How does a small helical protein grip a surface made mostly of loops? This site, on a bacterial MIP18 family-like domain-containing protein, mixes acidic side chains, greasy prolines, leucines and methionines, and exposed backbone. A binder has to cover the greasy parts while finding partners for any polar groups it buries.

The target sequence is METCLREEHCLEVLKTCYDPELPVNIVDLGLIYACRLTKRPEGGHEVLVQMTLTAPGCPMSDQLKREVEEKLMDLSGVHRARVELVFDPPWDTSRMTEAARLQLGLM

The starting design, an 81-residue minibinder, is PSPERRRRFRRRRRYLYARLRRVFRRRYPGRLSDEELMALILAARIIVSILMENPDAELSEEDLEAILDAGMAEVRREARQ

Predicted complex (target, then binder):
Amino acid sequence: METCLREEHCLEVLKTCYDPELPVNIVDLGLIYACRLTKRPEGGHEVLVQMTLTAPGCPMSDQLKREVEEKLMDLSGVHRARVELVFDPPWDTSRMTEAARLQLGLM
Amino acid sequence: PSPERRRRFRRRRRYLYARLRRVFRRRYPGRLSDEELMALILAARIIVSILMENPDAELSEEDLEAILDAGMAEVRREARQ
């Protein structure tokens, strides 16, 4: 029996998406502000991700947004995936996990 | 951009980041301050901007040192505001 789609399945997918400027996944870099699943009456789920960037104006932001949306759409049960770029509150380095520092090779 | 071009871009970025990191660690040994970490992040962004303009850009060790200095200068400029 397959398990129902849950937020943790989405977070695992997000961990495979990397920042376009740094060799760190976007979850450990602290870019994910929210991940919301909404079950559709017709079946399946809509996924909304609120994501920030390390600095506004990244020229690769659209490419990252599309990559995240595409990978989330690959999950069984996802009908629609949307990424909203948000900049309030601004990102800062305190949002990075210890894993992010290890991925940067800086420990 | 083609899948091949994207792979080349990622390879170039990873290579230049590894070299930037070595310059960075020599200058800032030990546990990083938030200022130093932010300088590295801004320097990495500069490298990406250069590669977007010229995917075949050649960067010397001197260039990487200048890029890191630019990142730190930007961090310090923002702190004064």
């Amino acid at each position: 029996m397959e398990t129902c789609l849950r937020e943790e399945h989405c977070l695992e997918v997000l961990k495979t998406c990397y920042d376009p400027e740094l060799p760190v996944n976007i979850v450990d870099l602290g870019l994910i502000y929210a991940c919301r699943l909404t079950k559709r009456p017709e079946g399946g789920h809509e996924v909304l991700v609120q994501m920030t960037l390390t600095a506004p104006g990244c020229p690769m932001s659209d490419q990252l947004k599309r990559e995240v949306e595409e990978k989330l759409m690959d999950l069984s049960g996802v009908h629609r995936a949307r990424v909203e770029l948000v900049f309030d509150p601004p990102w800062d380095t305190s949002r990075m996990t210890e894993a992010a520092r290890l991925q940067l090779g800086l420990m | 951009p083609s899948p091949e071009r994207r792979r080349r871009f990622r390879r170039r970025r990873r290579y230049l980041y590894a070299r930037l990191r070595r310059v960075f660690r020599r200058r800032y040994p030990g546990r990083l301050s938030d200022e130093e970490l932010m300088a590295l992040i801004l320097a990495a962004r500069i490298i990406v901007s250069i590669l977007m303009e010229n995917p075949d850009a050649e960067l010397s060790e001197e260039d990487l040192e200048a890029i890191l200095d630019a990142g730190m200068a930007e961090v310090r400029r923002e702190a004064r505001q």

All structures and changes in binding here are computational predictions, unconfirmed by measurement. Each variant makes one edit to the parent, the best design so far, which stays in place unless a variant beats it.

## R45N

Binder R45, on helix 2, forms a salt bridge with target E21 and hydrogen bonds to the backbone of target P56 and G57. How does asparagine alter the interaction?

The predicted interaction is diminished. N45 hydrogen bonds to target E21, but the salt bridge and backbone bonds disappear, probably because asparagine is neutral and too short.

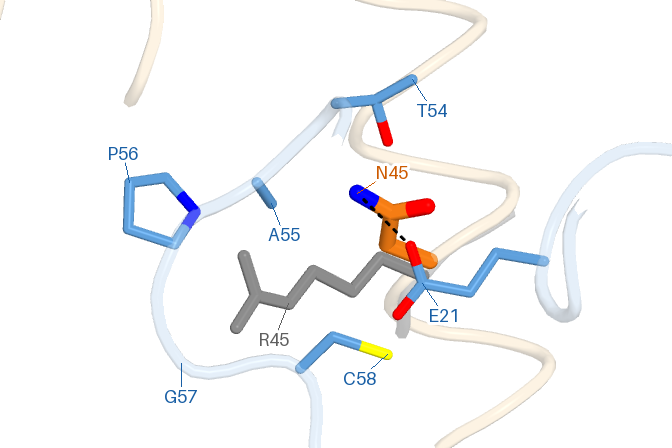
R45N beside target E21, P56 and G57, with the old side chain gray, the new one orange and target residues blue. Throughout, dashed lines are the polar contacts of just the one model drawn; the text goes by what most predictions agree on, which may be fewer bonds.

## I41T

Binder I41, on helix 2, rests against target L22 and W91. Does threonine weaken or strengthen the association?

It weakens it in the model. T41 keeps target L22 but loses W91. A smaller, more polar side chain likely covers this greasy patch less well.

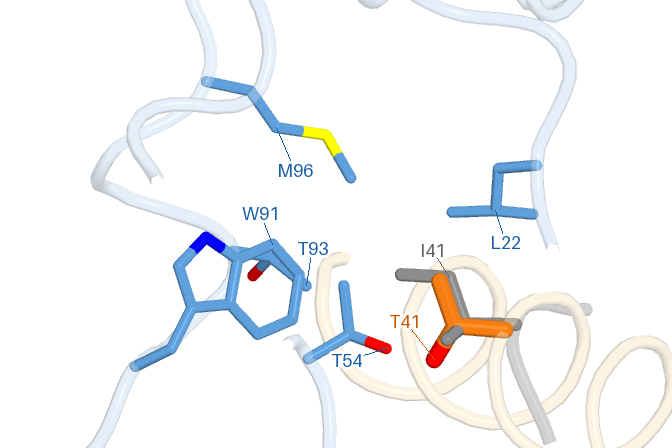
I41T with target L22, T54 and W91.

## D34L

Binder D34, early in helix 2, hydrogen bonds to target T93. Is binding preserved, improved or reduced with leucine?

Predicted binding is sharply reduced. The variant has no reliable modelled arrangement, so its contacts cannot be read. Leucine cannot make that hydrogen bond, though aspartate might also help by stabilizing the start of the helix.

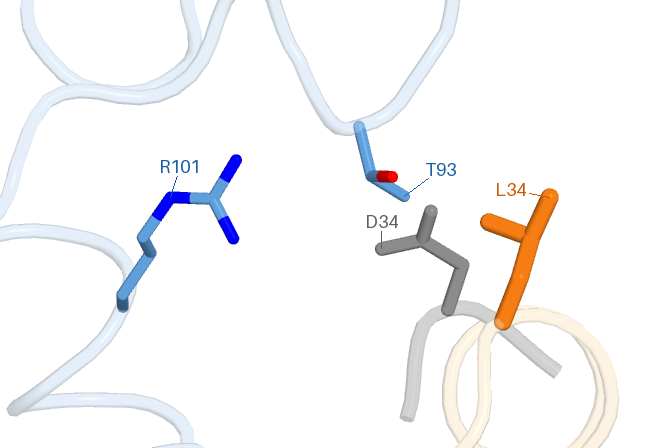
D34L with target T93 and R101.

## R21K

Binder R21, on helix 1, lies against target G105. Is there any binding penalty from lysine?

Yes, a penalty is predicted. K21 meets target M107 instead, while binder F24 and L32 lose target L106, and binder Y17 loses its side-chain contact with target L104. The charge is unchanged, so this rearrangement is the likelier cause.

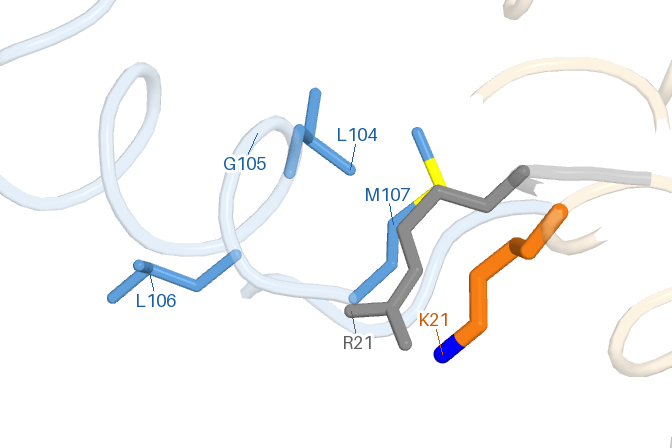
R21K with target L104, G105, L106 and M107.

## R13S

Binder R13, on helix 1, touches target P20 and E21 and hydrogen bonds to the P20 backbone. What does serine do to the interaction?

The modelled interaction is enhanced, and R13S joins the parent. S13 only grazes target P20, but binder R45 gains contact with target C58 and a hydrogen bond to the target's A55 backbone. Removing a bulky arginine may let its neighbors settle more closely.

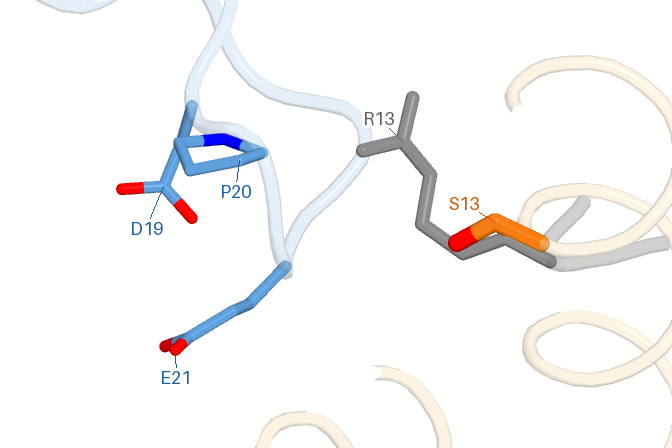
R13S with target D19, P20 and E21.

## V48S

Binder V48, on helix 2, touches target E21 and M60. Does serine strengthen or weaken the association?

It is predicted to weaken it. S48 loses target M60, and binder R45 loses its salt bridge to target E21. Despite new contacts elsewhere, binder F24 and L40 also leave target L106. Valine's nonpolar bulk may help seat the helix.

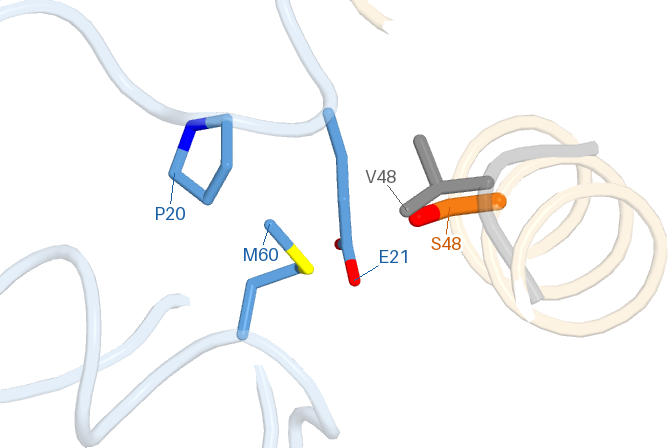
V48S with target P20, E21 and M60.

## F9H

Binder F9, on helix 1, leans on target M60. Is binding preserved, improved or reduced after F9H?

Predicted binding is essentially preserved, and the parent keeps F9. H9 hardly reaches target M60, while binder R6 picks up target Q63 and binder Y17 picks up target L22. Those gains may offset the looser fit.

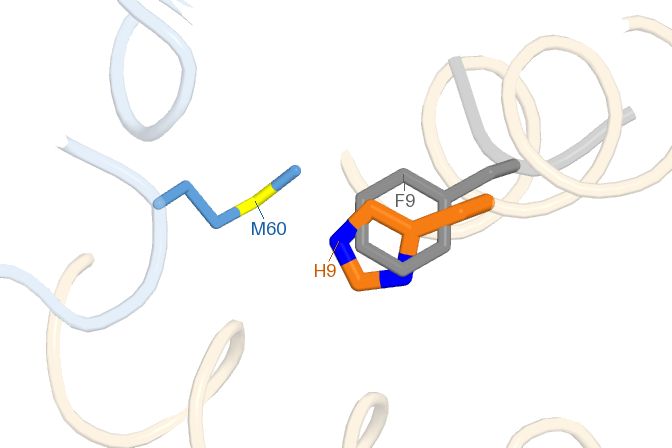
F9H with target M60.

## F9L

Leucine offers a nonaromatic alternative to binder F9 against target M60. Does it carry a penalty?

The model shows none, and no bonus either, so F9 stays. L9 still touches target M60, binder R6 reaches target Q63, and binder R10 pairs with target E67. A ring appears unnecessary here.

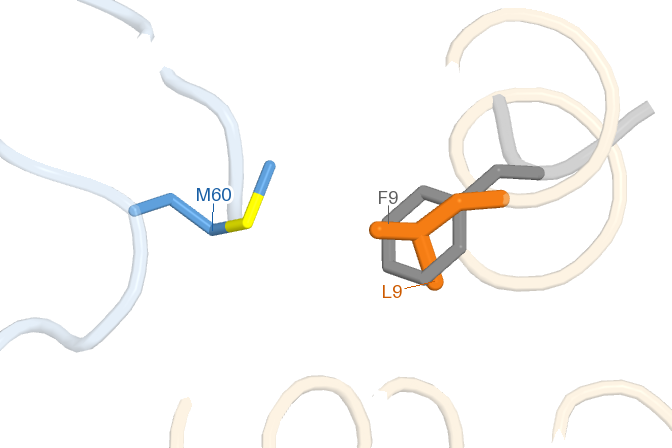
F9L with target M60.

## L32F

Binder L32, in the loop between helices 1 and 2, contacts target L106. How does phenylalanine change the interaction?

It leaves the predicted interaction about the same, and the parent keeps L32. F32 holds the same contact, suggesting that either hydrophobic side chain can serve.

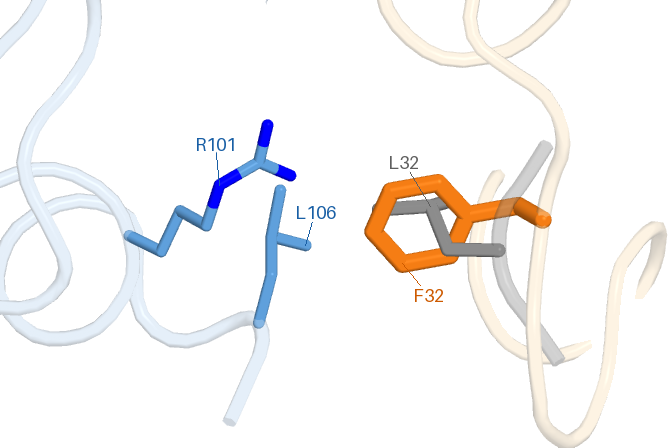
L32F with target R101 and L106.

## R14Y

Binder R14, on helix 1, touches target P23. Does tyrosine weaken or strengthen the association?

It strengthens it in the model, and R14Y is carried forward. Y14 lies against target L22 and P23 and hydrogen bonds to the backbone of target D19 and L22. Elsewhere, binder R10 pairs with target E67, binder Y17 reaches target L22, and binder R21 bonds to the target's L104 backbone. Tyrosine seems suited to this loop, offering a ring for its greasy side chains and a hydroxyl for its backbone.

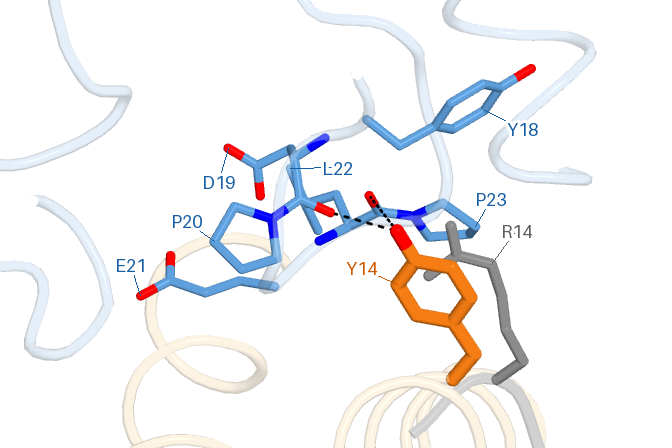
R14Y with target D19, L22 and P23.

## M52W

Binder M52, on helix 2, sits against target P59 and M60. With tryptophan, is binding preserved, improved or reduced?

It is predicted to be roughly preserved, so M52 remains. W52 touches the same residues, and its extra bulk apparently adds little. Binder V48 loses target M60, and binder D34 loses its bond to target T93, suggesting that this bond alone does not explain D34L.

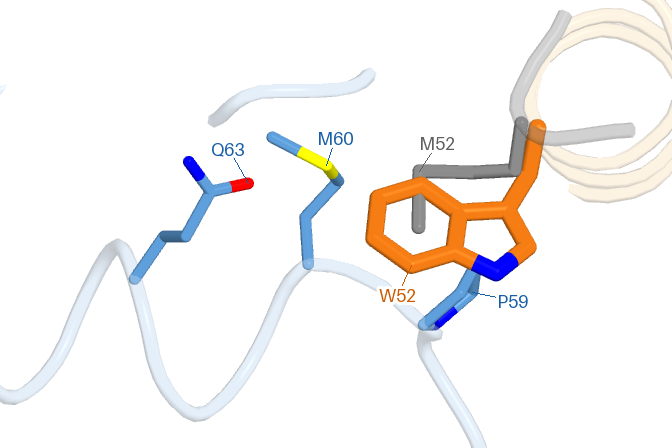
M52W with target P59, M60 and Q63.

## M38H

Binder M38, on helix 2, brushes target T54, W91 and T93. Any penalty from histidine?

Yes, a large predicted one. H38 retains only a faint contact with target T93. Binder D34 trades target T93 for R101, and binder R25 and V48 lose contacts too. A rigid, polar ring may fit poorly where flexible methionine fits, though such light contacts hardly explain the size of the drop.

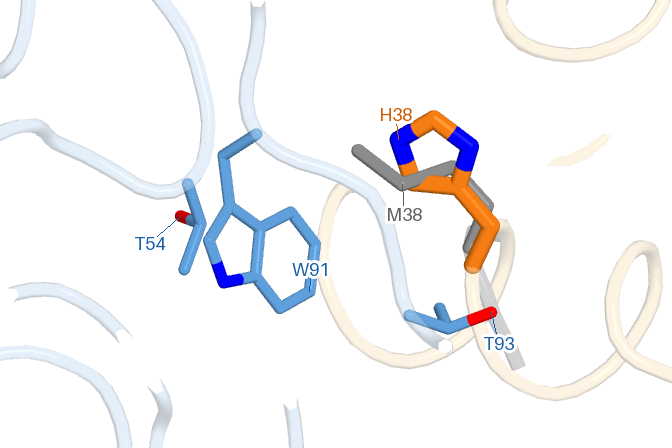
M38H with target T54, W91 and T93.

## F9Y

Tyrosine adds a hydroxyl to binder F9, the ring beside target M60. How does that alter the interaction?

The computed interaction is greatly diminished. Y9 still touches target M60, while far away binder F24 loses target L106 and binder R21 bonds to the target's G105 backbone. Since histidine and leucine are tolerated, tyrosine's extra length may be the trouble, but the contacts do not show why.

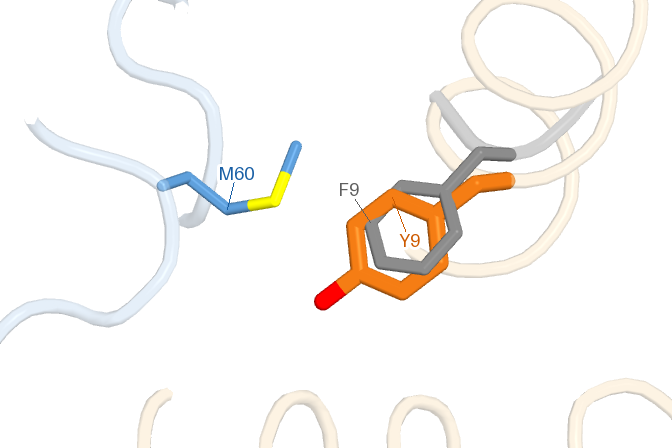
F9Y with target M60.

## Y14L

Binder Y14 touches target L22 and P23 and bonds to the backbone of target D19 and L22. Does leucine strengthen or weaken the association?

The prediction is that it weakens it. L14 keeps only target P23, binder Y17 loses target L22, and binder R10 swaps target E67 for the D19 backbone. Greasiness alone seems insufficient, which points to tyrosine's reach and hydroxyl.

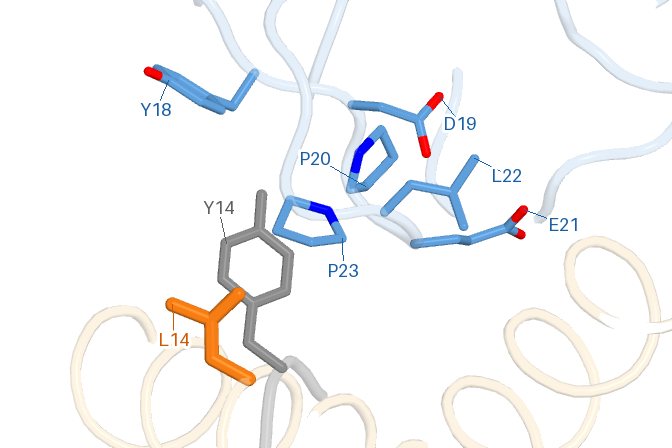
Y14L with target D19, L22 and P23.

## R45M

Binder R45 now runs along target E21, A55, C58 and P59, with a salt bridge to E21 and bonds to the A55 and P56 backbone. Is binding preserved, improved or reduced with methionine?

Modelled binding is reduced. M45 touches the same stretch but makes none of the polar bonds. Together with R45N, this suggests that the position needs both length and a charged, hydrogen-bonding tip.

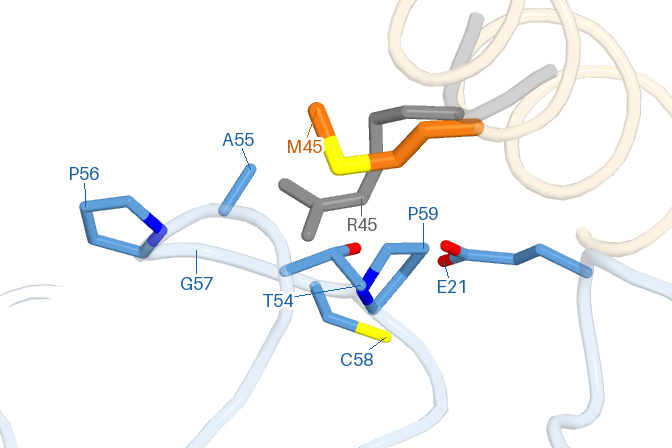
R45M with target E21, A55, P56, C58 and P59.

## R6Q

Binder R6, early in helix 1, contacts target Q63. Does glutamine cost anything?

Yes, it carries a predicted penalty. Q6 keeps that contact, but farther away binder F24 and L32 lose target L106 as binder D34 and L37 gain target R101. Losing positive charge near the target's acidic E67 and E70 may matter, although the local contacts do not establish it.

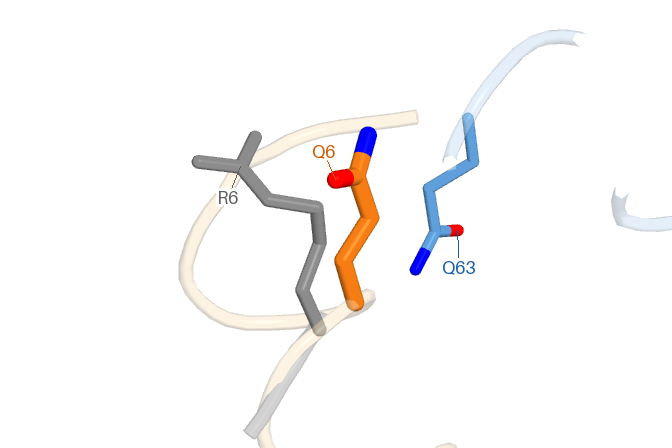
R6Q with target Q63.

## R10K

Binder R10, on helix 1, forms a salt bridge with target E67. What does lysine do to the interaction?

The predicted interaction is much diminished. K10 only skims target Y18 and E67. New salt bridges form elsewhere, but binder F24 and L32 lose target L106, and binder R21 loses its bond to target L104. Arginine's longer reach and broader tip probably matter beyond its charge.

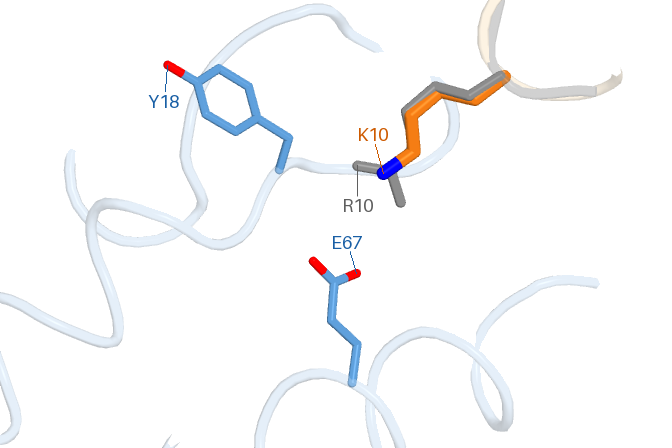
R10K with target Y18 and E67.

## M52V

Valine shortens binder M52, which lies against target P59 and M60. Does this weaken or strengthen the association?

It is predicted to strengthen it, and M52V joins the parent. V52 keeps both contacts, while binder R6 gains a salt bridge to target E70 and binder R10 settles against target Y18. Since tryptophan makes little difference, a compact side chain may help by letting helix 1 sit closer.

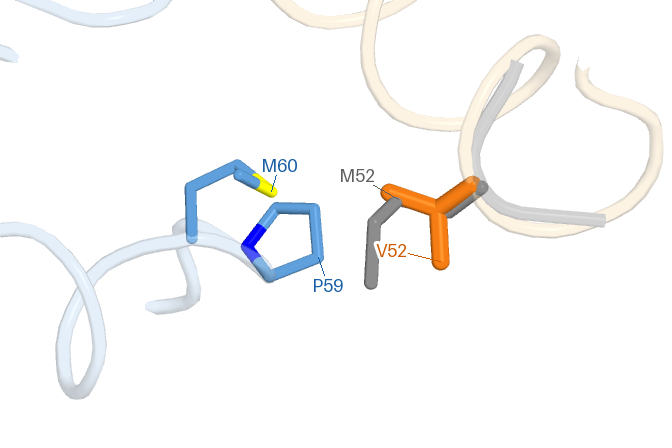
M52V with target P59 and M60.

## R21L

Binder R21 lies against target G105. Is binding preserved, improved or reduced with leucine?

Predicted binding is about preserved, and R21 stays. L21 keeps the contact, so positive charge seems dispensable here. That fits the idea that lysine's penalty comes from the rearrangement around target L106.

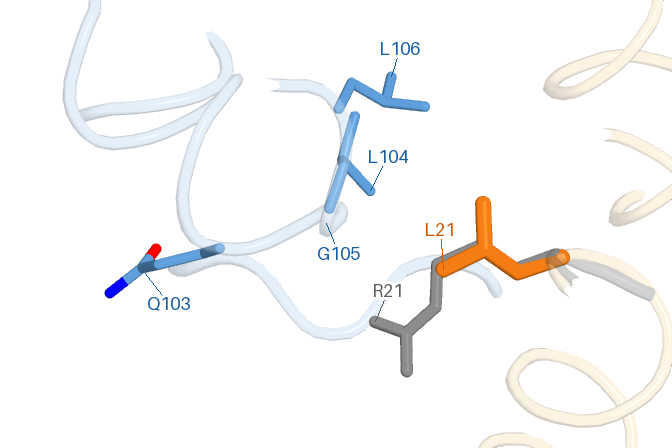
R21L with target Q103, L104, G105 and L106.

## What this target wants

The best design combines R13S, R14Y and M52V and is predicted to bind far better than the start, with a confidently modelled interface.

Its sequence is PSPERRRRFRRRSYYLYARLRRVFRRRYPGRLSDEELMALILAARIIVSILVENPDAELSEEDLEAILDAGMAEVRREARQ

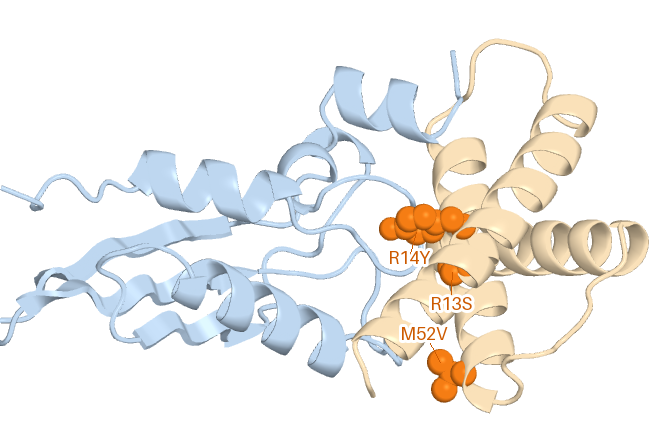
The final complex, with the target pale blue, the binder pale orange and side chains that differ from the start as orange spheres.

Around the target's loop from Y18 to P23, the predictions favor side chains that combine close contact with hydrogen bonding. Binder Y14 supplies both, and R45 links target E21 to the backbone of target A55 and P56. Small serine suits binder position 13, bonding to the target's P20 backbone in the final model. They also favor arginine at binder positions 6 and 10, facing target E70 and E67.

For the greasy patches, they favor binder I41 and M38 by target W91, V48 near the target's E21 and M60, and compact V52 against target P59 and M60. Binder F24, L32 and L40 surround target L106, and several variants with weaker predicted binding lose some of those contacts. Binder position 32 also accepts phenylalanine, position 21 leucine, and position 9 leucine or histidine.

The predictions argue against polar replacements at binder positions 38, 41 and 48, leucine at 14 or 34, tyrosine at 9, and neutral residues at 6 or 45. They also warn against treating lysine as interchangeable with arginine, since that swap lowers modelled binding at both 10 and 21.